The target is a cytoplasmic protein from Bacteroidota.

Target sequence: MEELHPEILKEICQVEMPFGKYKGTILADLPISYLEWFHRQGMPKGKLGMQLSTIYEIKLNGLMDLLAPIRGKVREEKMKRKVYRF

Starting nanobody (VHH), numbered sequentially along the chain: EVQLQESGGGLVQAGGSLRLSCAASGSFGGVLFQGWYRQAPGKQREVVAVIFSDGSPRYVDSVKGRFTISRDNAKNTVYLQMNSLKPEDTAVYYCNVFRLTPNSSTEWGKGTLVTVSS

Predicted structure:
């Protein structure tokens, strides 16, 4: 079976921020304001920079629905231990 | 940079069909996906359809089975075939190109108006 998505879209839904204020946060969950700070200062070089730039552009242009199938998989795992607001 | 030239918008009766075209020129390196989006008056722009660099398409649920996105790589042109049109499809339709670069970028077309009359 072939992969139908570019690998980077899967990565931003699985990879965690490796440093900084949001260390440990899935890249796709980073706040737009944090991503905008990187945009203004320059993205990190290498793969992390491409990943951050990609999620920034996705959020900026309202394209998060493209990630929904991948993110739905992660949310299915969490439903076993789901904590509702109470 | 990529330049986008849209065509095919217009007025059509409900139940009718229309084909939008988005010709791209300029730098084509690093394209991740191309797509069609629409914005109705008073609403936010929403994704309609995208086609990924491997040729696979994705659609919003409201257009599945009615709209088809396709790409002619020889012409660097993306199409949106719109069938069984409804008045709620009335919007300005935009195409885009999303490119991976050292910093990812999005280029947008100017938009083309589609009006579906009852």
């Amino acid at each position: 079976m072939e992969e139908l998505h570019p690998e980077i879209l899967k990565e931003i839904c699985q990879v965690e921020m490796p440093f900084g204020k949001y260390k440990g946060t899935i890249l796709a969950d980073l706040p737009i304001s944090y991503l905008e700070w990187f945009h203004r200062q320059g993205m990190p070089k290498g793969k992390l920079g491409m990943q951050l730039s990609t999620i920034y552009e996705i959020k900026l242009n309202g394209l998060m629905d493209l990630l929904a199938p991948i993110r739905g998989k992660v949310r299915e795992e969490k439903m076993k231990r789901k904590v509702y607001r109470f | 940079e990529v330049q986008l030239q849209e065509s095919g918008g217009g007025l059509v009766q409900a139940g009718g069909s229309l084909r939008l075209s988005c010709a791209a020129s300029g730098s084509f390196g690093g394209v991740l996906f191309q797509g069609w989006y629409r914005q109705a008056p008073g609403k936010q722009r929403e994704v309609v359809a995208v086609i990924f660099s491997d040729g696979s398409p994705r659609y919003v649920d409201s257009v599945k089975g009615r709209f088809t996105i396709s790409r002619d790589n020889a012409k660097n042109t993306v199409y949106l075939q719109m069938n069984s049109l409804k008045p709620e499809d009335t919007a300005v339709y935009y195409c885009n190109v999303f490119r991976l670069t050292p910093n990812s970028s999005t280029e947008w077309g100017k938009g083309t108006l589609v009006t579906v009359s009852s």

All structures and outcomes described here were computed, and none was confirmed by experiment.

The first variant made the swaps L32S/F52R in the starting nanobody, which served as the initial baseline. L32 in CDR1 had rested against target P6, I8 and L9, and F52 in CDR2 against target P6 and L9. Predicted binding was greatly reduced, and the swaps were dropped. The variant could not be placed reliably on the target, probably because a small polar side chain and a charged one were poor cover for this hydrophobic patch.

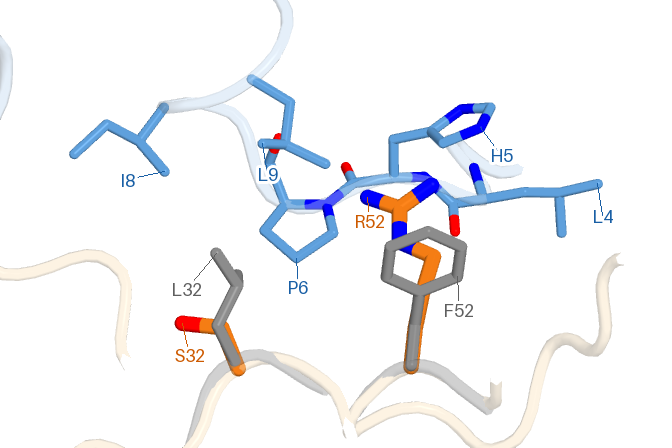
L32S/F52R is laid onto the baseline pose near target P6, I8 and L9, with old side chains in gray, new ones in orange and target residues in blue. In every panel, a dashed line is a polar contact in that particular model; the text counts only contacts that most of the models share.

T101I/S104P changed CDR3, where T101 had grazed target M50, and S104 had hydrogen-bonded to target S53 and T54 while lying against S53 and E57. This variant was predicted to bind better and became the baseline. I101 only brushed target E2, whereas P104 traded the hydrogen bonds for packing against target M50, S53 and T54. The proline ring may have fitted the helix surface while stiffening the loop, though its effect was not separated from that of I101.

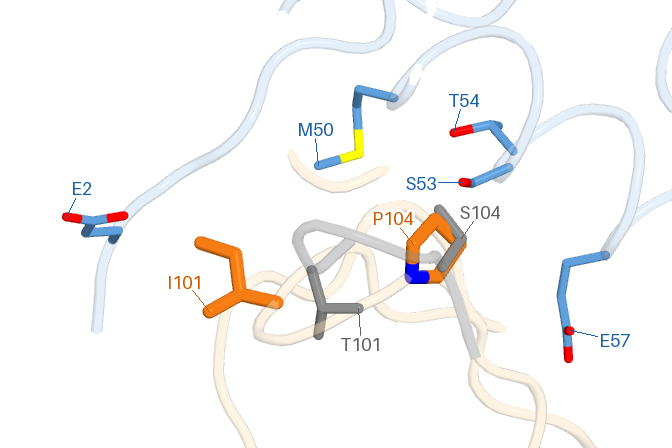
T101I/S104P is shown with target E2, M50, S53, T54 and E57.

In F33R/P104Y, the CDR1 phenylalanine had contacted target L63 and L66, and the CDR3 proline had met target M50, S53 and T54. The pair was expected to reduce affinity sharply and was discarded. No dependable pose emerged. Arginine would have brought a charge up to two leucines, and tyrosine may have been too large for the proline's place.

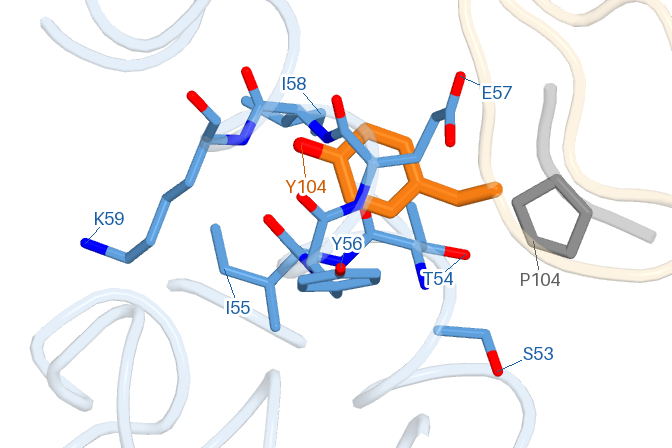
P104Y is overlaid on the baseline pose beside target S53, T54 and E57.

F28L/F98L shortened two phenylalanines. F28 in CDR1 had no consistent target contact, while F98 in CDR3 had spanned target T54, E57, I58 and L63. Predicted binding was reduced, so the baseline stood. L28 stayed away from the interface, and L98 reached only target E57. The likelier cause was the loss of the broad ring at binder position 98, which had covered several target side chains at once.

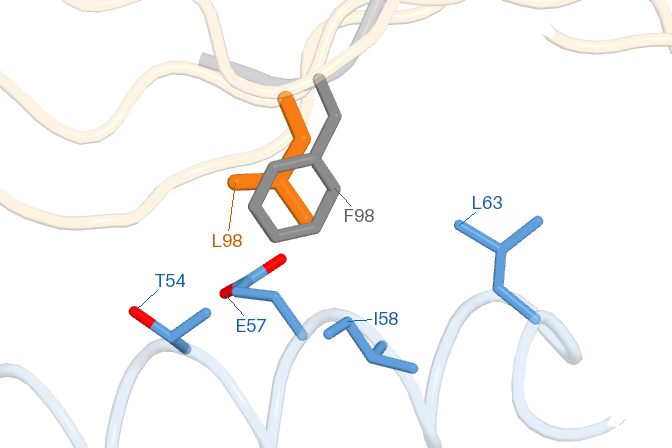
F98L is shown among target T54, E57, I58 and L63.

P104Y/T106S altered two CDR3 residues. P104 had sat on target M50, S53 and T54, and T106 had both packed against and hydrogen-bonded to target E57 and N61. The variant was predicted to bind much worse and was set aside. Its placement was too uncertain to assign contacts. Because serine preserved threonine's hydroxyl, suspicion fell mainly on the bulky tyrosine, although the missing methyl group could also have mattered.

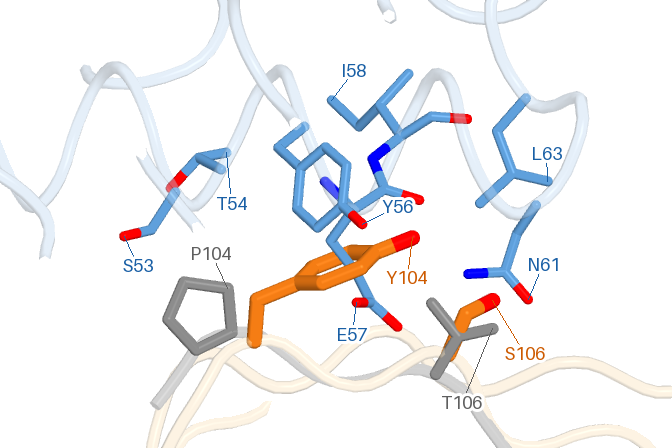
P104Y/T106S is laid onto the baseline pose near target S53, T54, E57 and N61.

N96R/P104A replaced a CDR3 asparagine that had scarcely reached target L63, along with the proline facing target M50, S53 and T54. These swaps were expected to reduce affinity and were not kept. R96 formed a salt bridge with target E57 and a hydrogen bond to target N61, but A104 only skimmed target S53. The pose also shifted, separating binder L32, F33 and Y37 from target L9, L66 and L63, respectively. The new polar bonds apparently did not repay the lost hydrophobic packing.

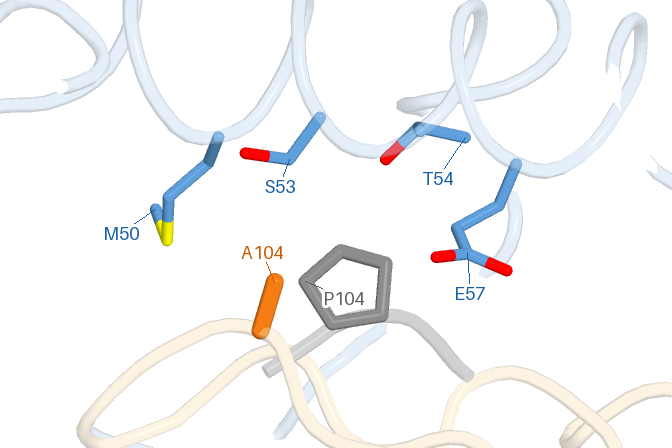
P104A is shown beside target M50, S53, T54 and E57.

P104S/T106Y restored the original serine in place of the proline on target M50, S53 and T54, and enlarged the threonine bonded to target E57 and N61. Predicted binding fell steeply, and the baseline was retained. There was no trustworthy pose to inspect. Serine had been compatible with a defined interface in the starting nanobody, so crowding by Y106 plausibly added to any cost of giving up the proline.

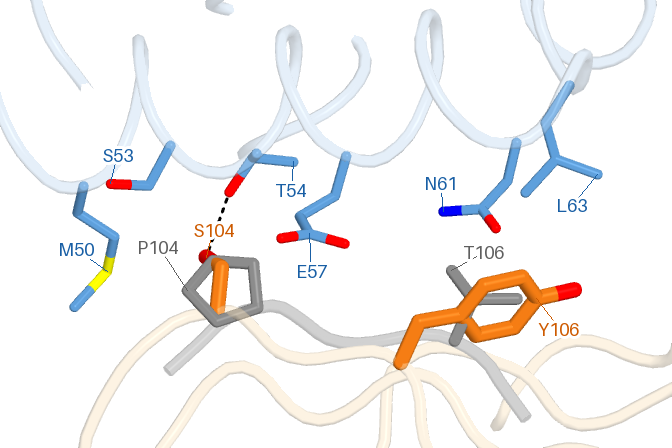
P104S/T106Y appears with target M50, S53, T54, E57 and N61.

F28L/P104W paired a swap at a CDR1 residue lacking any regular target partner with one at the CDR3 proline that touched target M50, S53 and T54. The variant was predicted to bind far worse and was dropped. It had no reliable placement. As with tyrosine, the simplest reading was that a large aromatic side chain at binder position 104 could not fit against the target helix.

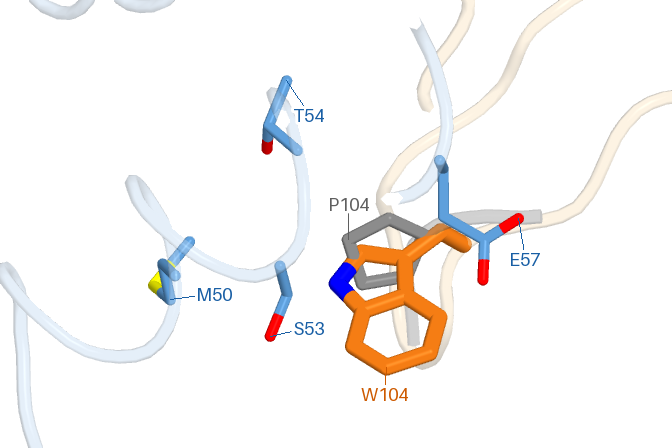
P104W is drawn next to target M50, S53, T54 and E57.

In F33L/D54N, F33 in CDR1 had leaned on target L63 and L66, and D54 in CDR2 had made only glancing contact with target L4, H5 and P6. Predicted binding was greatly reduced, and neither swap was kept. With no credible pose, contacts could not explain the result. Leucine may have lacked the ring's reach, or removing the aspartate's charge may have disturbed CDR2.

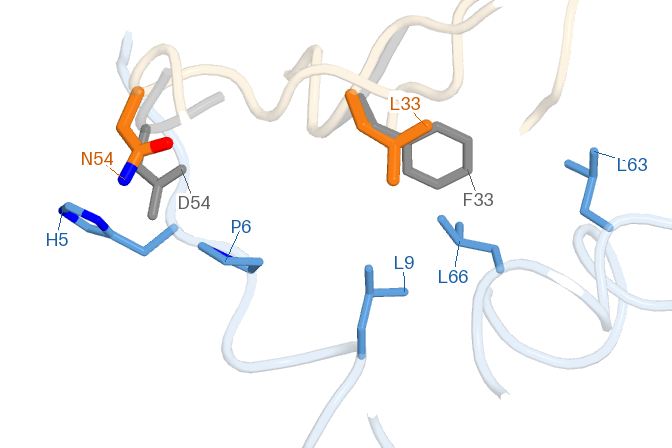
F33L/D54N is overlaid on the baseline pose with target H5, P6, L9, L63 and L66.

R58Y/L100I changed a CDR2 arginine that had rested on target P69 and a CDR3 leucine that had rested on target I8. The pair was expected to enhance affinity, and both swaps entered the baseline. Y58 kept the contact with target P69 and added L66, while I100 left target I8 and only brushed M50 and T54. An aromatic ring probably suited the nonpolar leucine and proline surface better than arginine had, though I100 could also have helped by reshaping CDR3.

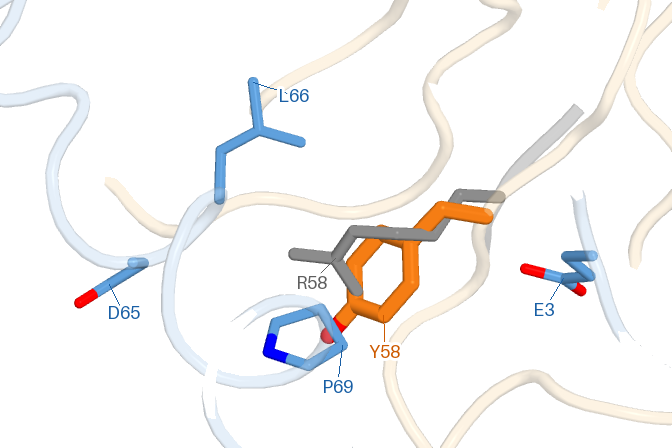
R58Y is shown with target D65, L66 and P69.

L32K/F52L involved the CDR1 leucine on target P6, I8 and L9 and the CDR2 phenylalanine, which by then touched target H5, P6, L9 and L66. The variant was predicted to bind much worse and was discarded. It could not be positioned with confidence. Lysine would have put a charge on a hydrophobic patch, and leucine would probably have covered less of that patch than phenylalanine did.

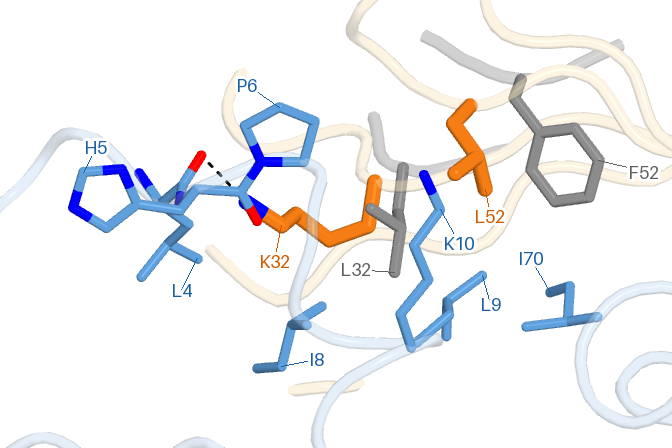
L32K/F52L appears beside target H5, P6, I8 and L9.

G29S/F52Y gave a side chain to a CDR1 glycine with no lasting target contact, and added a hydroxyl to the CDR2 ring lying on target H5, P6, L9 and L66. Predicted binding was reduced, leaving the baseline as it was. S29 found no steady partner. Y52 hydrogen-bonded to the backbone of target L66 and lay against L66 and P69, while binder L32 lost target P6. In this setting the ring seemed to have gained a polar bond at the price of leaving the patch around target P6 and L9.

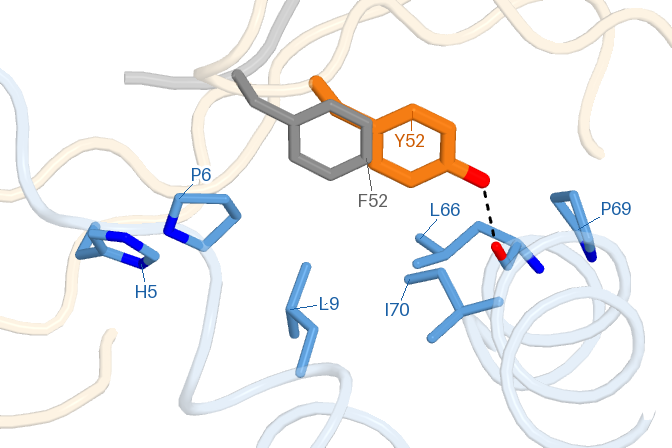
F52Y is shown among target H5, P6, L9, L66 and P69.

In S53G/T106V, the CDR2 serine had just grazed target P6. The CDR3 threonine had hydrogen-bonded to target E57 and N61, including a backbone bond with E57, and had packed against N61. Predicted binding was essentially unchanged, and the swaps were not adopted. V106 still touched target N61 but made none of those bonds. Elsewhere, binder V47 gained target L66 and binder F98 lost target L63. The threonine's bonds thus appeared dispensable when a side chain of similar shape took over, unless the other changes offset their loss.

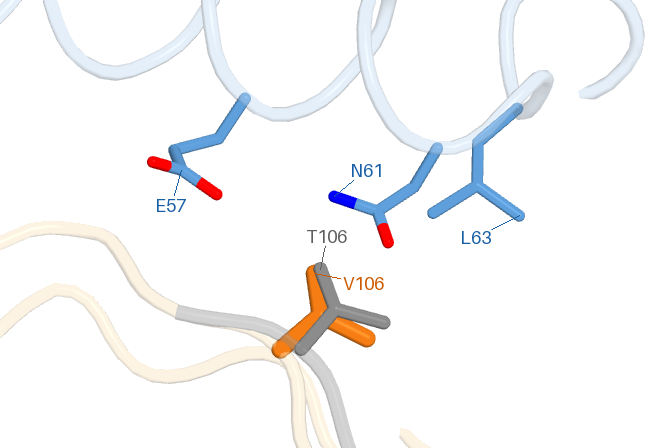
T106V is drawn with target E57, N61 and L63.

L32W/P104H introduced aromatic rings at the CDR1 leucine on target P6, I8 and L9 and at the CDR3 proline, which in this baseline met target M50, S53, T54 and E57. The swaps were expected to reduce affinity greatly and were dropped. No well-defined pose was found. Histidine fitted the pattern of large side chains faring poorly at binder position 104, but tryptophan may also have overfilled the leucine's site.

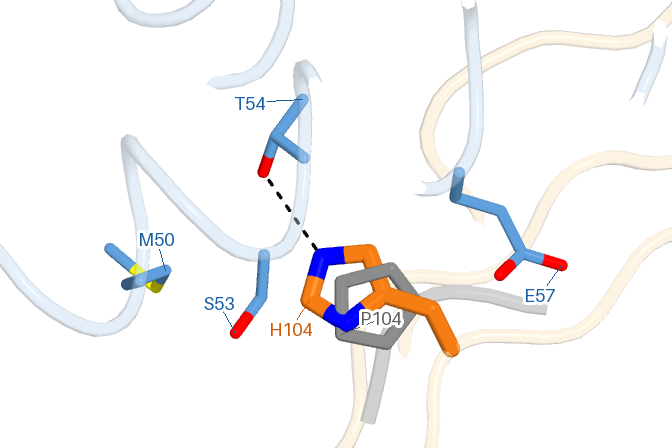
P104H is shown against target M50, S53, T54 and E57.

F52Y/N96I changed the CDR2 ring on target H5, P6, L9 and L66 together with the CDR3 asparagine at the edge of target L63. Predicted binding was improved, and this variant became the baseline. I96 packed against target L63, and Y52 this time stayed on target P6 and L9. In the binder's framework, Y37 gained a hydrogen bond to target D65, and V47 gained a backbone hydrogen bond and packing with the same residue, although binder F33 lost target L63. Since F52Y had earlier accompanied a decline, the hydrophobic match of isoleucine with leucine was the likelier source of the gain, but neither swap was tested alone.

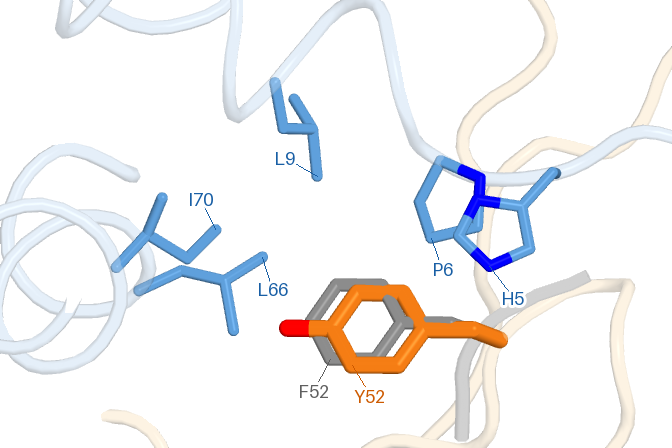
F52Y appears with target H5, P6, L9, L66 and I70.

G30S/F98L altered a CDR1 glycine without a consistent target partner and the CDR3 ring covering target T54, E57, I58 and L63. The variant was predicted to bind far worse and was not kept. S30 touched target L4, while L98 held only target E57 and I58. Binder F33 regained target L63, and binder V47 and Y52 picked up contacts with target L66, but V47 lost its backbone bond with target D65. Both variants carrying F98L had lost coverage of the target helix, which suggested that the ring was hard to replace.

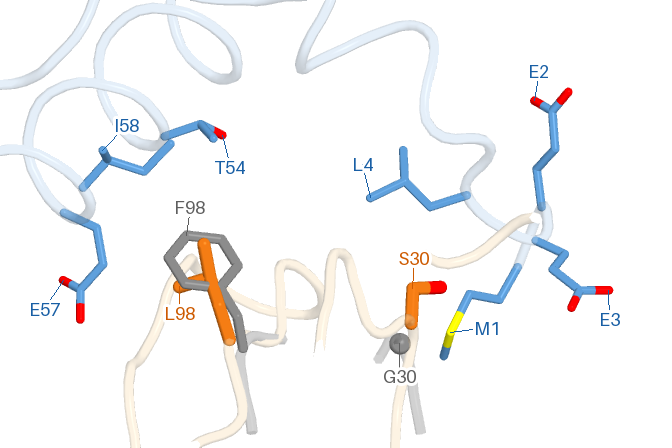
G30S/F98L is shown with target L4, T54, E57 and I58.

L32F/S53F placed phenylalanine at the CDR1 leucine on target P6, I8 and L9 and at the CDR2 serine that had lightly touched target H5 and P6. Predicted binding was reduced, so the baseline stayed. F32 kept the leucine's partners and F53 lay against target L4 and P6, but binder Y52 lost target L9. The extra rings may have crowded a patch that was already well covered.

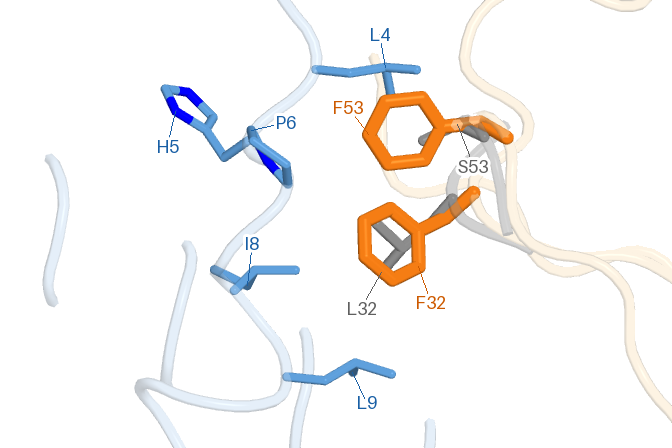
L32F/S53F is drawn near target L4, H5, P6, I8 and L9.

F28L/P102G changed the CDR1 phenylalanine that had no stable contact with the target and a CDR3 proline that had skimmed target M50. Predicted binding stayed about the same, and the swaps were not carried forward. L28 and G102 remained just as peripheral. Elsewhere, binder F33 gained target L63, while target L66 gained contacts with binder Y37 and Y52 and lost those with V50 and Y58. These rearrangements may have roughly cancelled out.

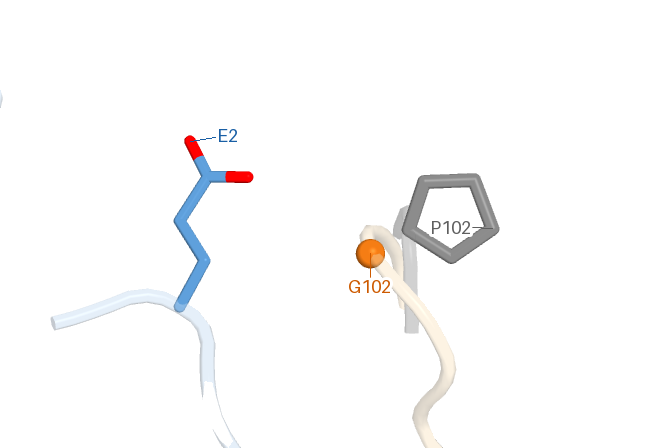
P102G is shown with target E2.

The best design overall was the baseline reached with F52Y/N96I, which carried F52Y/R58Y/N96I/L100I/T101I/S104P relative to the starting nanobody. It was predicted to bind far better than the start, with moderate confidence in the modelled interface.

Final sequence: EVQLQESGGGLVQAGGSLRLSCAASGSFGGVLFQGWYRQAPGKQREVVAVIYSDGSPYYVDSVKGRFTISRDNAKNTVYLQMNSLKPEDTAVYYCIVFRIIPNPSTEWGKGTLVTVSS

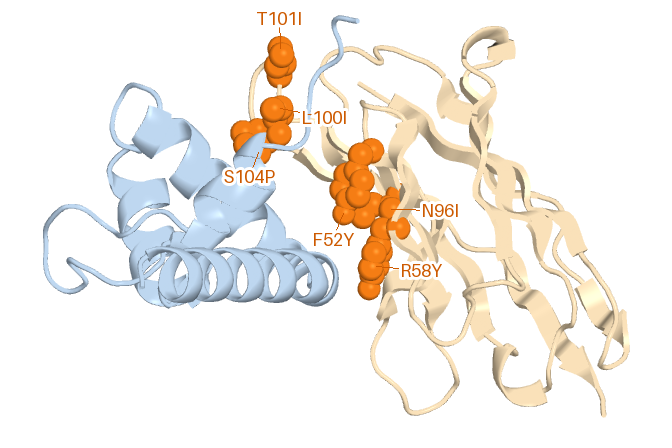
The whole final complex is shown with the target in pale blue, the binder in pale orange and the side chains that differ from the start as orange spheres.

The predictions favored a binder that covered this target's nonpolar surfaces with side chains of closely matched size. Target P6, I8 and L9 were best served by leucine at binder position 32 and an aromatic ring at 52. The target stretch containing L63, L66 and P69 suited binder F33, V50, Y58 and I96, with framework Y37 and V47 adding hydrogen bonds to target D65. Along the target helix from M50 to N61, the preferred binder residues were a broad phenylalanine at 98, a compact proline at 104 and a small branched side chain, threonine or valine, at 106, with framework W108 hydrogen-bonding to target N61. Binder I100 and I101 arrived in favorable pairs but made little direct contact, so their value remained uncertain.

The predictions disfavored polar or charged replacements at binder positions 32 and 33, arginine at 52 or 96, leucine in place of the rings at 33, 52 and 98, and added bulk at 32, 53, 106 and especially 104. All of these preferences were inferred from paired swaps. Across the variants, a new hydrogen bond or salt bridge was not enough to improve predicted binding when the surrounding hydrophobic fit deteriorated.